User: The target is the epsilon subunit of ATP synthase F1 from a Bacteroidales bacterium: MNLIIISPEKMIYNGKVSAVSVPGKNGRFTVLHNHAAIISTLVKGSIDYKTEEGTSSLEISSGLVEVNKNNITICIEQ
The starting binder is an antibody Fv, numbered sequentially along each chain: VH: EVQLEQSGAELMKPGASVKISCKATGYDDSFDFMEWIKQRPGHSLEWIGEINAKSGTAYYNEKVKGKVTFTADASSNTAYMQLSSLTSEDSAVYYCARWDEDDAYWGQGTTLTVSS VL: DIELTQSPATLSVTPGDSVSLSCRASQSVLDILHWYQQKSHESPRLLIKYASELASGIPSRFSGSGSGTDFTLSINSVETEDFGVYFCQQAFIQPYTFGGGTKLDIK

Predicted structure:
Amino acid sequence: MNLIIISPEKMIYNGKVSAVSVPGKNGRFTVLHNHAAIISTLVKGSIDYKTEEGTSSLEISSGLVEVNKNNITICIEQ
Amino acid sequence: EVQLEQSGAELMKPGASVKISCKATGYDDSFDFMEWIKQRPGHSLEWIGEINAKSGTAYYNEKVKGKVTFTADASSNTAYMQLSSLTSEDSAVYYCARWDEDDAYWGQGTTLTVSS
Amino acid sequence: DIELTQSPATLSVTPGDSVSLSCRASQSVLDILHWYQQKSHESPRLLIKYASELASGIPSRFSGSGSGTDFTLSINSVETEDFGVYFCQQAFIQPYTFGGGTKLDIK
Repeated sequence: MNLIIISPEKMIYNGKVSAVSVPGKNGRFTVLHNHAAIISTLVKGSIDYKTEEGTSSLEISSGLVEVNKNNITICIEQ
Repeated sequence: EVQLEQSGAELMKPGASVKISCKATGYDDSFDFMEWIKQRPGHSLEWIGEINAKSGTAYYNEKVKGKVTFTADASSNTAYMQLSSLTSEDSAVYYCARWDEDDAYWGQGTTLTVSS
Repeated sequence: DIELTQSPATLSVTPGDSVSLSCRASQSVLDILHWYQQKSHESPRLLIKYASELASGIPSRFSGSGSGTDFTLSINSVETEDFGVYFCQQAFIQPYTFGGGTKLDIK
């Protein structure tokens, strides 16, 4: 899967991932390969994403995630 | 091939605490998330929660709040679940599990018996 | 919490029969519904992921269908090694939840 994380000021991450876990407004969820398409608002919490080098974490105050055909785009506020 | 090996069966008295371990082997450098699942005899599976083994951040089912604590030692690829203030309701088989892109890996289970 | 209701609770069949097991969610889980098999004294084994994707090493007589709230696991021509308990699981949002199980027994 491909993950892009951006803020109003910069690109925070752009690369390959095997998993992304996000704090959705209706509950936390994890995106794996072939996850159904979804758009969700994000609440305060941690975005966790797994790369070939291991898991990285990003604390956010709010955001939006779009999942479509193994492409994940997250817009955040910190 | 990833394998999950759990610590052995435990016989405990009410009020005690127990710590169950789950070691991942098979050279999975992307091992970071460990799921924990409870199964009481004759009941379905119950998701207890998960831990990010690298950050140490844990997410719990609200039903186990205050009962369960997850920890992990990334250097040994081992996750731990501690149960406190044991009661007969805690008697169950406990599984660790992890998911990757293509598969799910489950430990062999750890049987916990709590009896007076 | 998203409740999963499996039916029937028990299904008795003769080897060679074809069967369908139902799982119904209390709200939409998209297609993020997995099926597991558990034999006596064993860990669960993943059969189907994302409602319809056959897991690695699983025989093609197993198939899954459905989306939203209604899901079906089908076994075409049941074999003796297929007897055991079958669980559905939603992984759409935490807390993840499992159905109560369907026991597949020999008639």
How does it sit?

Expert: Every structure and effect on binding here is a computed estimate, and none has been measured. VH lies against the target's strands, with VH D32 by target K50, VH F33 against target D48, and VH Y59 hydrogen bonding to target R28 and D48. VL covers the target's N34 to A36 loop through VL L30, I32, Y50 and E53, while VL Q94 makes a backbone hydrogen bond with target R28.

User: What does VH F33R+N52M do?

Expert: It is predicted to be harmful. VH F33 in CDR-H1 rests against target D48, and VH N52 in CDR-H2 against target T55. With both replaced by long, flexible side chains, the binder cannot be placed reliably, so the cause is unclear. The starting sequence remains the working design.

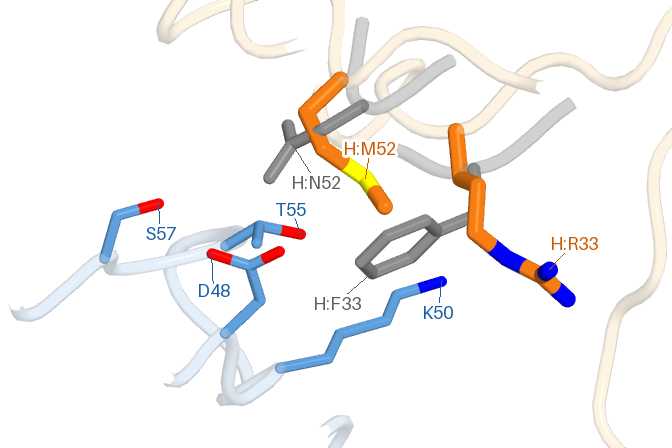
VH F33R+N52M near target D48, K50, T55 and S57, with old side chains gray, new ones orange and target residues blue. Throughout, dashed lines are the polar contacts of just the one model drawn; the text goes by what most predictions agree on, which may be fewer bonds.

User: What about VH F31L+K54D?

Expert: This variant ranks higher and becomes the working design. In CDR-H2, VH D54 keeps the lysine's hydrogen bond to the target T55 backbone and adds one to its side chain, a natural partner for a carboxylate. VH W99 also gains contact with target L32. VH position 31 has no stable target contact before or after, but the credit cannot be divided between the substitutions.

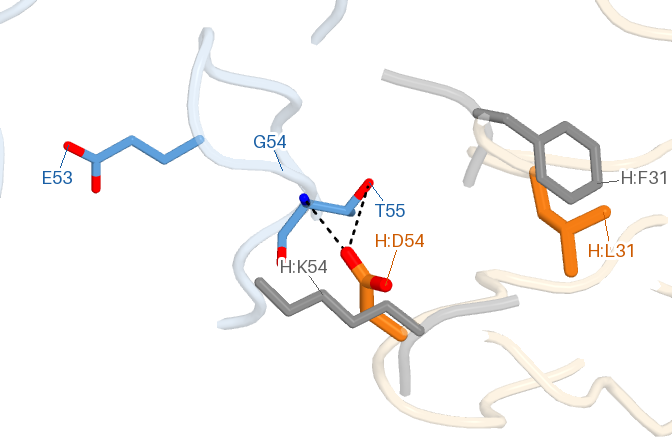
VH F31L+K54D with target E53, G54 and T55.

User: And VL I32L?

Expert: It brings a large predicted gain and is carried forward. In CDR-L1, isoleucine touches target H35, while leucine reaches A36 too. Moving the branch one carbon outward probably lets the target loop settle better: target H33 gains hydrogen bonds with VH D102 and, through its backbone, VL K49. VH F33 also reaches target Y49, though VL F92 leaves target I38.

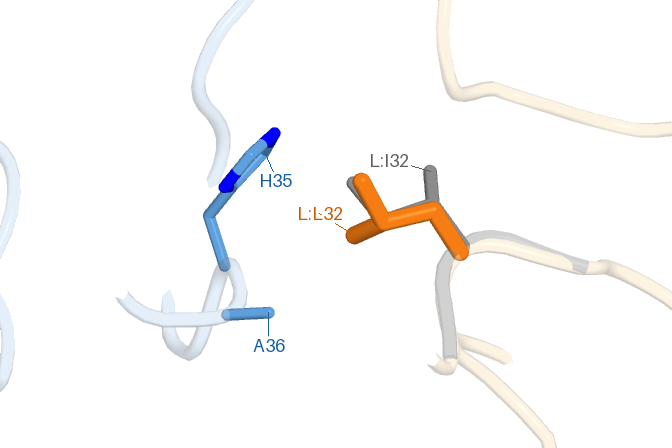
VL I32L beside target H35 and A36.

User: How does VH D102N + VL L30F fare?

Expert: The calculation strongly disfavors it. VH N102 in CDR-H3 loses the aspartate's hydrogen bond to target H33. VL F30 only grazes target A36 and I38, whereas leucine sits against A36. Either change could be responsible.

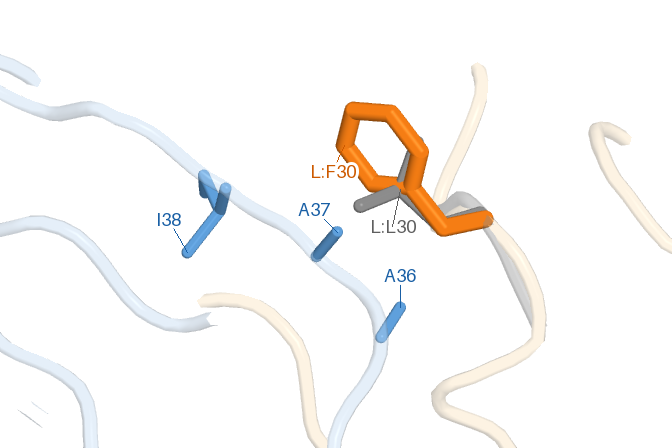
VL L30F with target A36, A37 and I38.

User: What about VH D102N alone?

Expert: It is predicted to diminish binding sharply. The asparagine no longer engages target H33, and farther away VH F33 loses target A19 and Y49. An amide is about the size of a carboxylate, so the missing charge may matter, for the target histidine or for the shape of CDR-H3. This could explain the preceding variant without any harm from VL L30F.

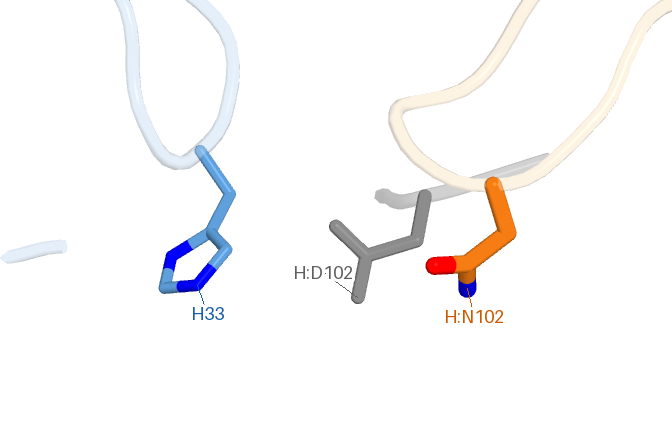
VH D102N beside target H33.

User: What happens with VH D32E + VL L32Y?

Expert: That ranks far lower. VH E32 preserves the aspartate's salt bridge to target K50. VL Y32, however, gives up leucine's fit against target H35 and A36 and merely brushes T30, V31 and H35. The ring may be too bulky, though it is not tested alone.

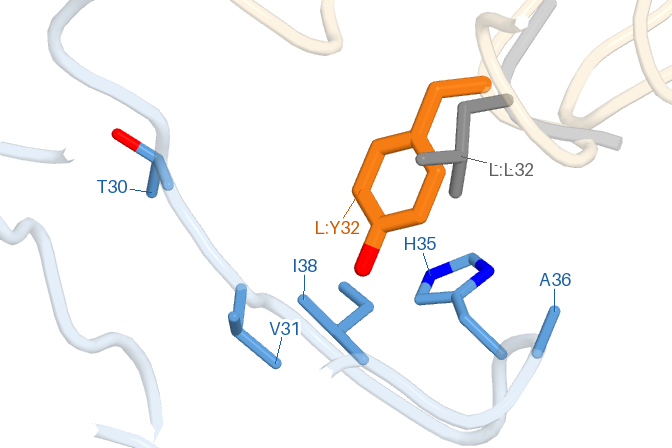
VL L32Y among target T30, V31, H35, A36 and I38.

User: And VH N52L?

Expert: A large loss is predicted. In the working design, VH N52 hydrogen bonds to target D48. Leucine still touches that carboxylate but has no donor to offer, and VH F33 slips off target D48, Y49 and T55. The site appears to need a polar side chain, and a new salt bridge from VH D54 to target K50 does not compensate.

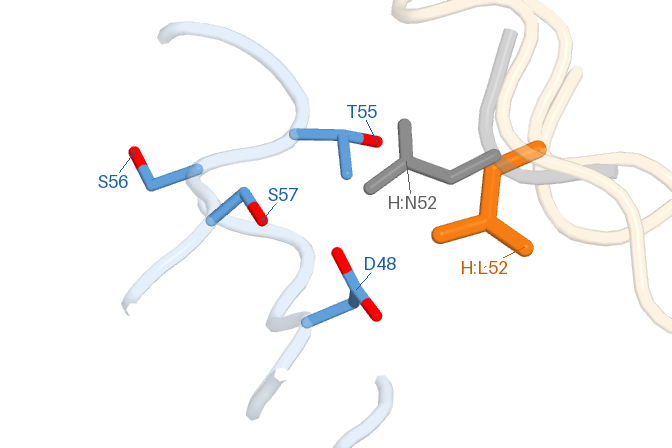
VH N52L with target D48, T55, S56 and S57.

User: How about VH F33Y+S55Q?

Expert: The pair is predicted to be very harmful. VH Y33 hydrogen bonds to target D48 and touches S21, but abandons phenylalanine's contacts with A19, Y49 and T55. VH Q55 bonds to the target T55 backbone, where serine only skims S57. Meanwhile VH N52 loses target D48, so the new bonds may come at the cost of a better arrangement.

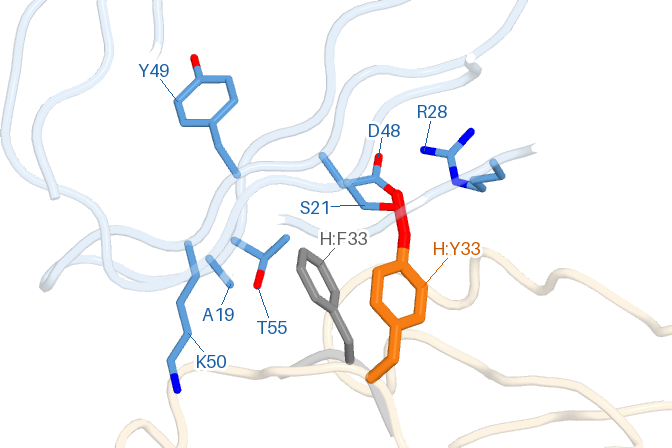
VH F33Y with target A19, S21, R28, D48, Y49, K50 and T55.

User: What does VL D31W do?

Expert: It ranks much lower. VL D31 in CDR-L1 makes only glancing contact with target A36, and the tryptophan variant has no dependable placement. A large ring might crowd the target loop, but there are no contacts to confirm that.

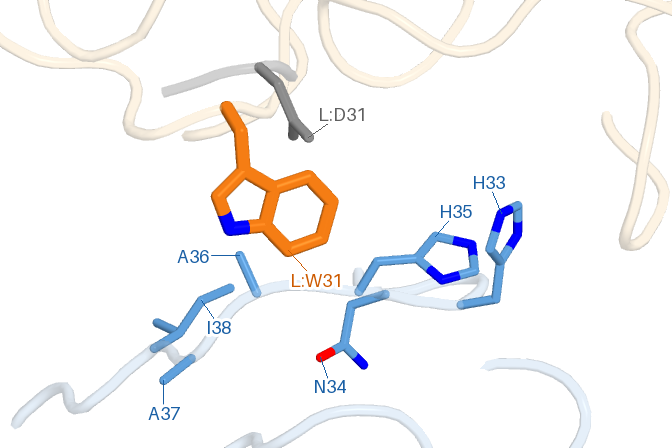
VL D31W by the target stretch from H33 to I38.

User: And VH Y59R+E101Y?

Expert: This is heavily disfavored, with the binding mode left uncertain. It removes VH Y59's hydrogen bonds to target R28 and D48, along with VH E101's contact with target H33. Arginine beside target R28 could be repelled, although neither substitution is isolated.

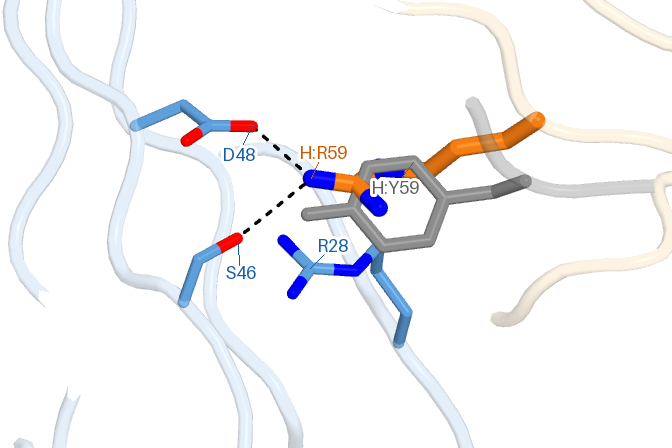
VH Y59R near target R28, S46 and D48.

User: What about the framework substitution VL K49I?

Expert: It is predicted to be harmless but brings no gain, so the lysine stays. Isoleucine cannot make the lysine's hydrogen bond to the target H33 backbone, and VH E101 and D102 lose H33 as well. Those contacts seem dispensable here, which suggests that VH D102N costs more than just a hydrogen bond.

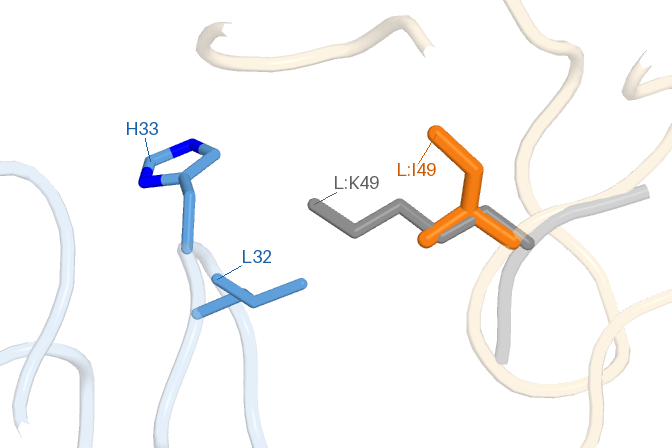
VL K49I with target L32 and H33.

User: How does VH E101S + VL Y50F do?

Expert: The predicted loss is large. VH S101 still touches target H33, as glutamate does. In CDR-L2, VL Y50 hydrogen bonds to the target L32 backbone and lies against L32, N34 and H35, while phenylalanine only brushes H33. The hydroxyl may anchor the ring, though the serine could contribute to the loss.

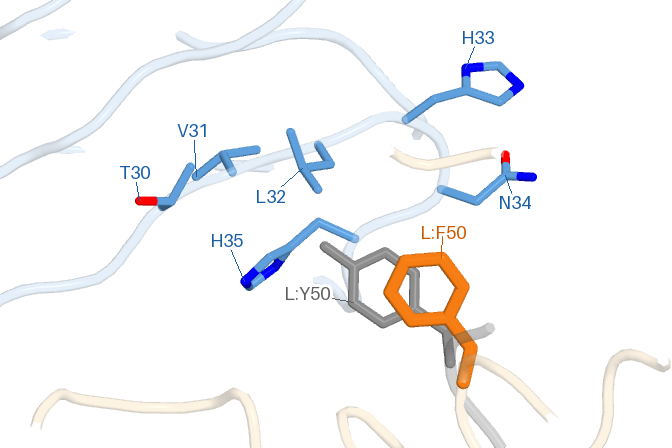
VL Y50F along target T30 to H35.

User: And VH E50R+D102P?

Expert: The calculation ranks it far lower and finds no convincing placement. VH E50 in CDR-H2 lightly touches target S21 and T30, and arginine reverses its charge. Proline removes the VH D102 carboxylate that bonds to target H33 and constrains the backbone. Either could be disruptive.

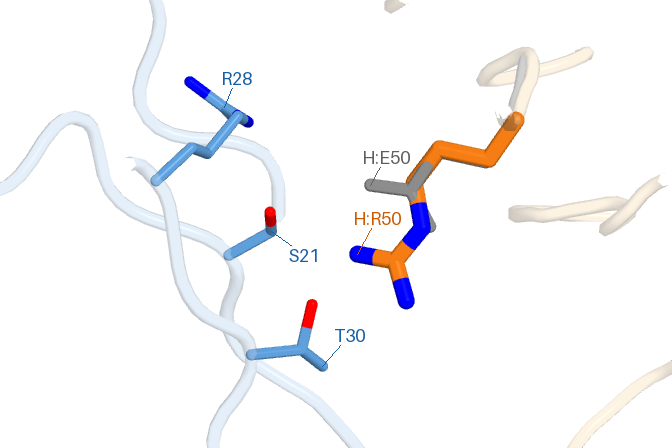
VH E50R near target S21, R28 and T30, with the variant laid onto the earlier design's pose.

User: What about VH S55Y + VL L32W?

Expert: It is predicted to diminish binding greatly. VH Y55 spreads over target T55, S56 and S57, covering more than serine does. VL W32 trades target H35 and A36 for F29, T30 and V31, and the hydrogen bonds to target H33 disappear. As with tyrosine at VL 32, a ring may displace the loop, but both variants carry another change.

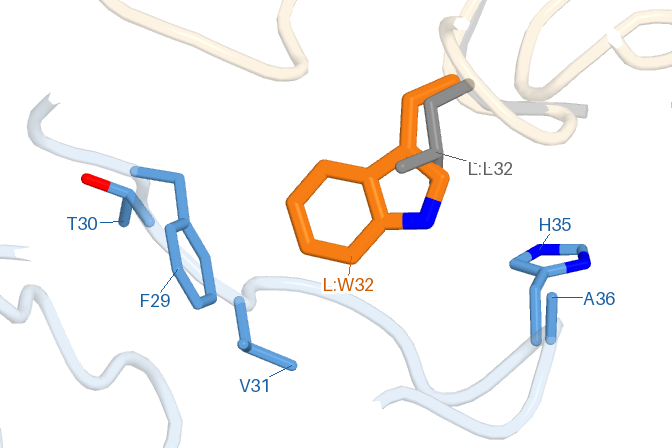
VL L32W with target F29, T30, V31, H35 and A36.

User: What does VL Y50M do?

Expert: It is strongly disfavored. Methionine loses the hydrogen bond to the target L32 backbone and only skims H33 and H35, while VH N52 releases target D48. This single substitution shows that the tyrosine matters in the calculation, probably through both its flat ring and its hydroxyl.

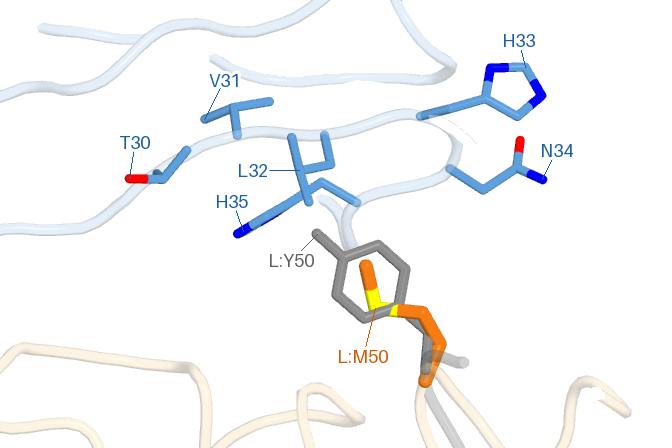
VL Y50M beside target T30 to H35.

User: And VH S55K + VL I93V?

Expert: The pair is predicted to boost binding and joins the working design. VH K55 lies along target S56 and S57, extending serine's faint contact. In CDR-L3, the smaller VL V93 keeps isoleucine's contacts with target G27 and F29. The lysine's reach is a plausible reason, but the valine may share the credit.

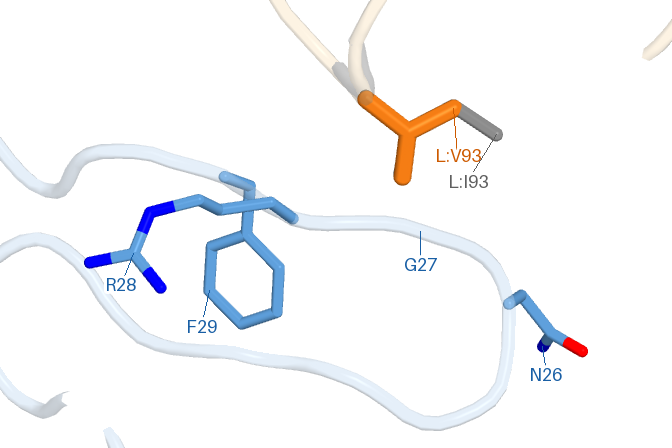
VL I93V with target N26, G27, R28 and F29.

User: How about VL D31K+Y50H?

Expert: It ranks well below the working design. VL K31 grazes target A36 just as aspartate does. VL H50 keeps target H35 but bonds to the N34 backbone instead of L32, and VL E53 loses its hydrogen bond to target N34. The shorter histidine probably cannot span tyrosine's site, although the charge reversal may also hurt.

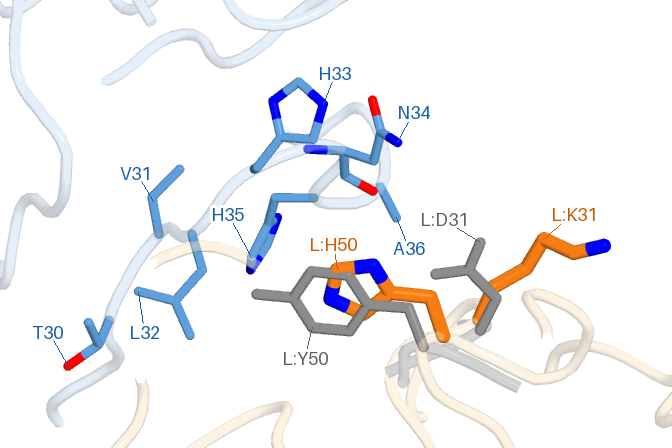
VL D31K+Y50H along target T30 to A36.

User: What happens with VH F33V + VL E53G?

Expert: It is predicted to be severely harmful. Valine retains none of VH F33's contacts with target A19, D48, Y49 and T55, and glycine forfeits VL E53's hydrogen bond to target N34. VL Y50 also loses its bond to the target L32 backbone. Both side chains seem too small, but their effects cannot be separated.

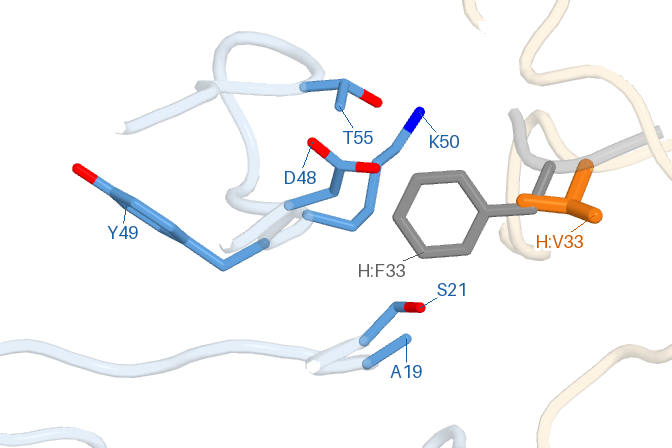
VH F33V with target A19, S21, D48, Y49, K50 and T55.

User: Which design is best overall?

Expert: The one carrying VH F31L+K54D+S55K and VL I32L+I93V, which ranks far above the start and has a confidently predicted interface: VH: EVQLEQSGAELMKPGASVKISCKATGYDDSLDFMEWIKQRPGHSLEWIGEINADKGTAYYNEKVKGKVTFTADASSNTAYMQLSSLTSEDSAVYYCARWDEDDAYWGQGTTLTVSS VL: DIELTQSPATLSVTPGDSVSLSCRASQSVLDLLHWYQQKSHESPRLLIKYASELASGIPSRFSGSGSGTDFTLSINSVETEDFGVYFCQQAFVQPYTFGGGTKLDIK

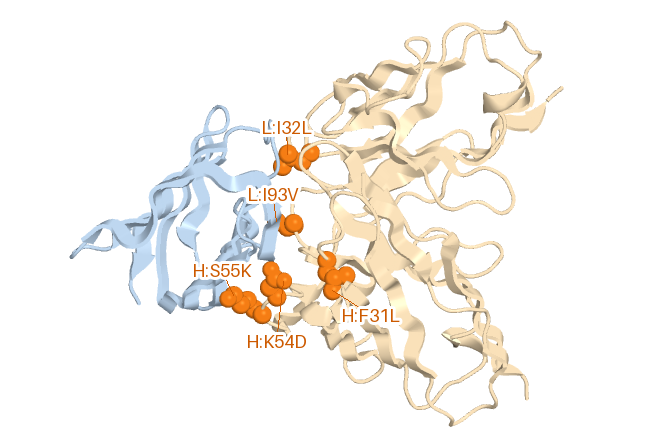
The final complex, with the target pale blue, the binder pale orange and side chains that differ from the start as orange spheres.

User: What does this target want from a binder?

Expert: The predictions favor a close fit around the target's L32 to A36 loop. Single substitutions support leucine at VL 32 against target H35 and A36, tyrosine at VL 50 bonding to the target L32 backbone, and aspartate at VH 102, although its bond to target H33 is absent from the final model. VL E53 adds a hydrogen bond to target N34, while VL 49 tolerates isoleucine.

On the strands, the predictions favor a polar VH N52 near target D48 and T55. With evidence only from paired changes, they also favor phenylalanine at VH 33, aspartate at VH 54 by target T55, lysine at VH 55 along target S56 and S57, and tyrosine at VH 59 bridging target R28 and D48. VH D28 and D32 supply acidic partners for target K50, and VL V93 and Q94 hold target G27 to F29.

The calculations argue against tryptophan at VL 31, against replacing VH N52, VH D102 or VL Y50, and, less certainly, against aromatic rings at VL 32. New contacts that displace this arrangement tend to come with predicted losses.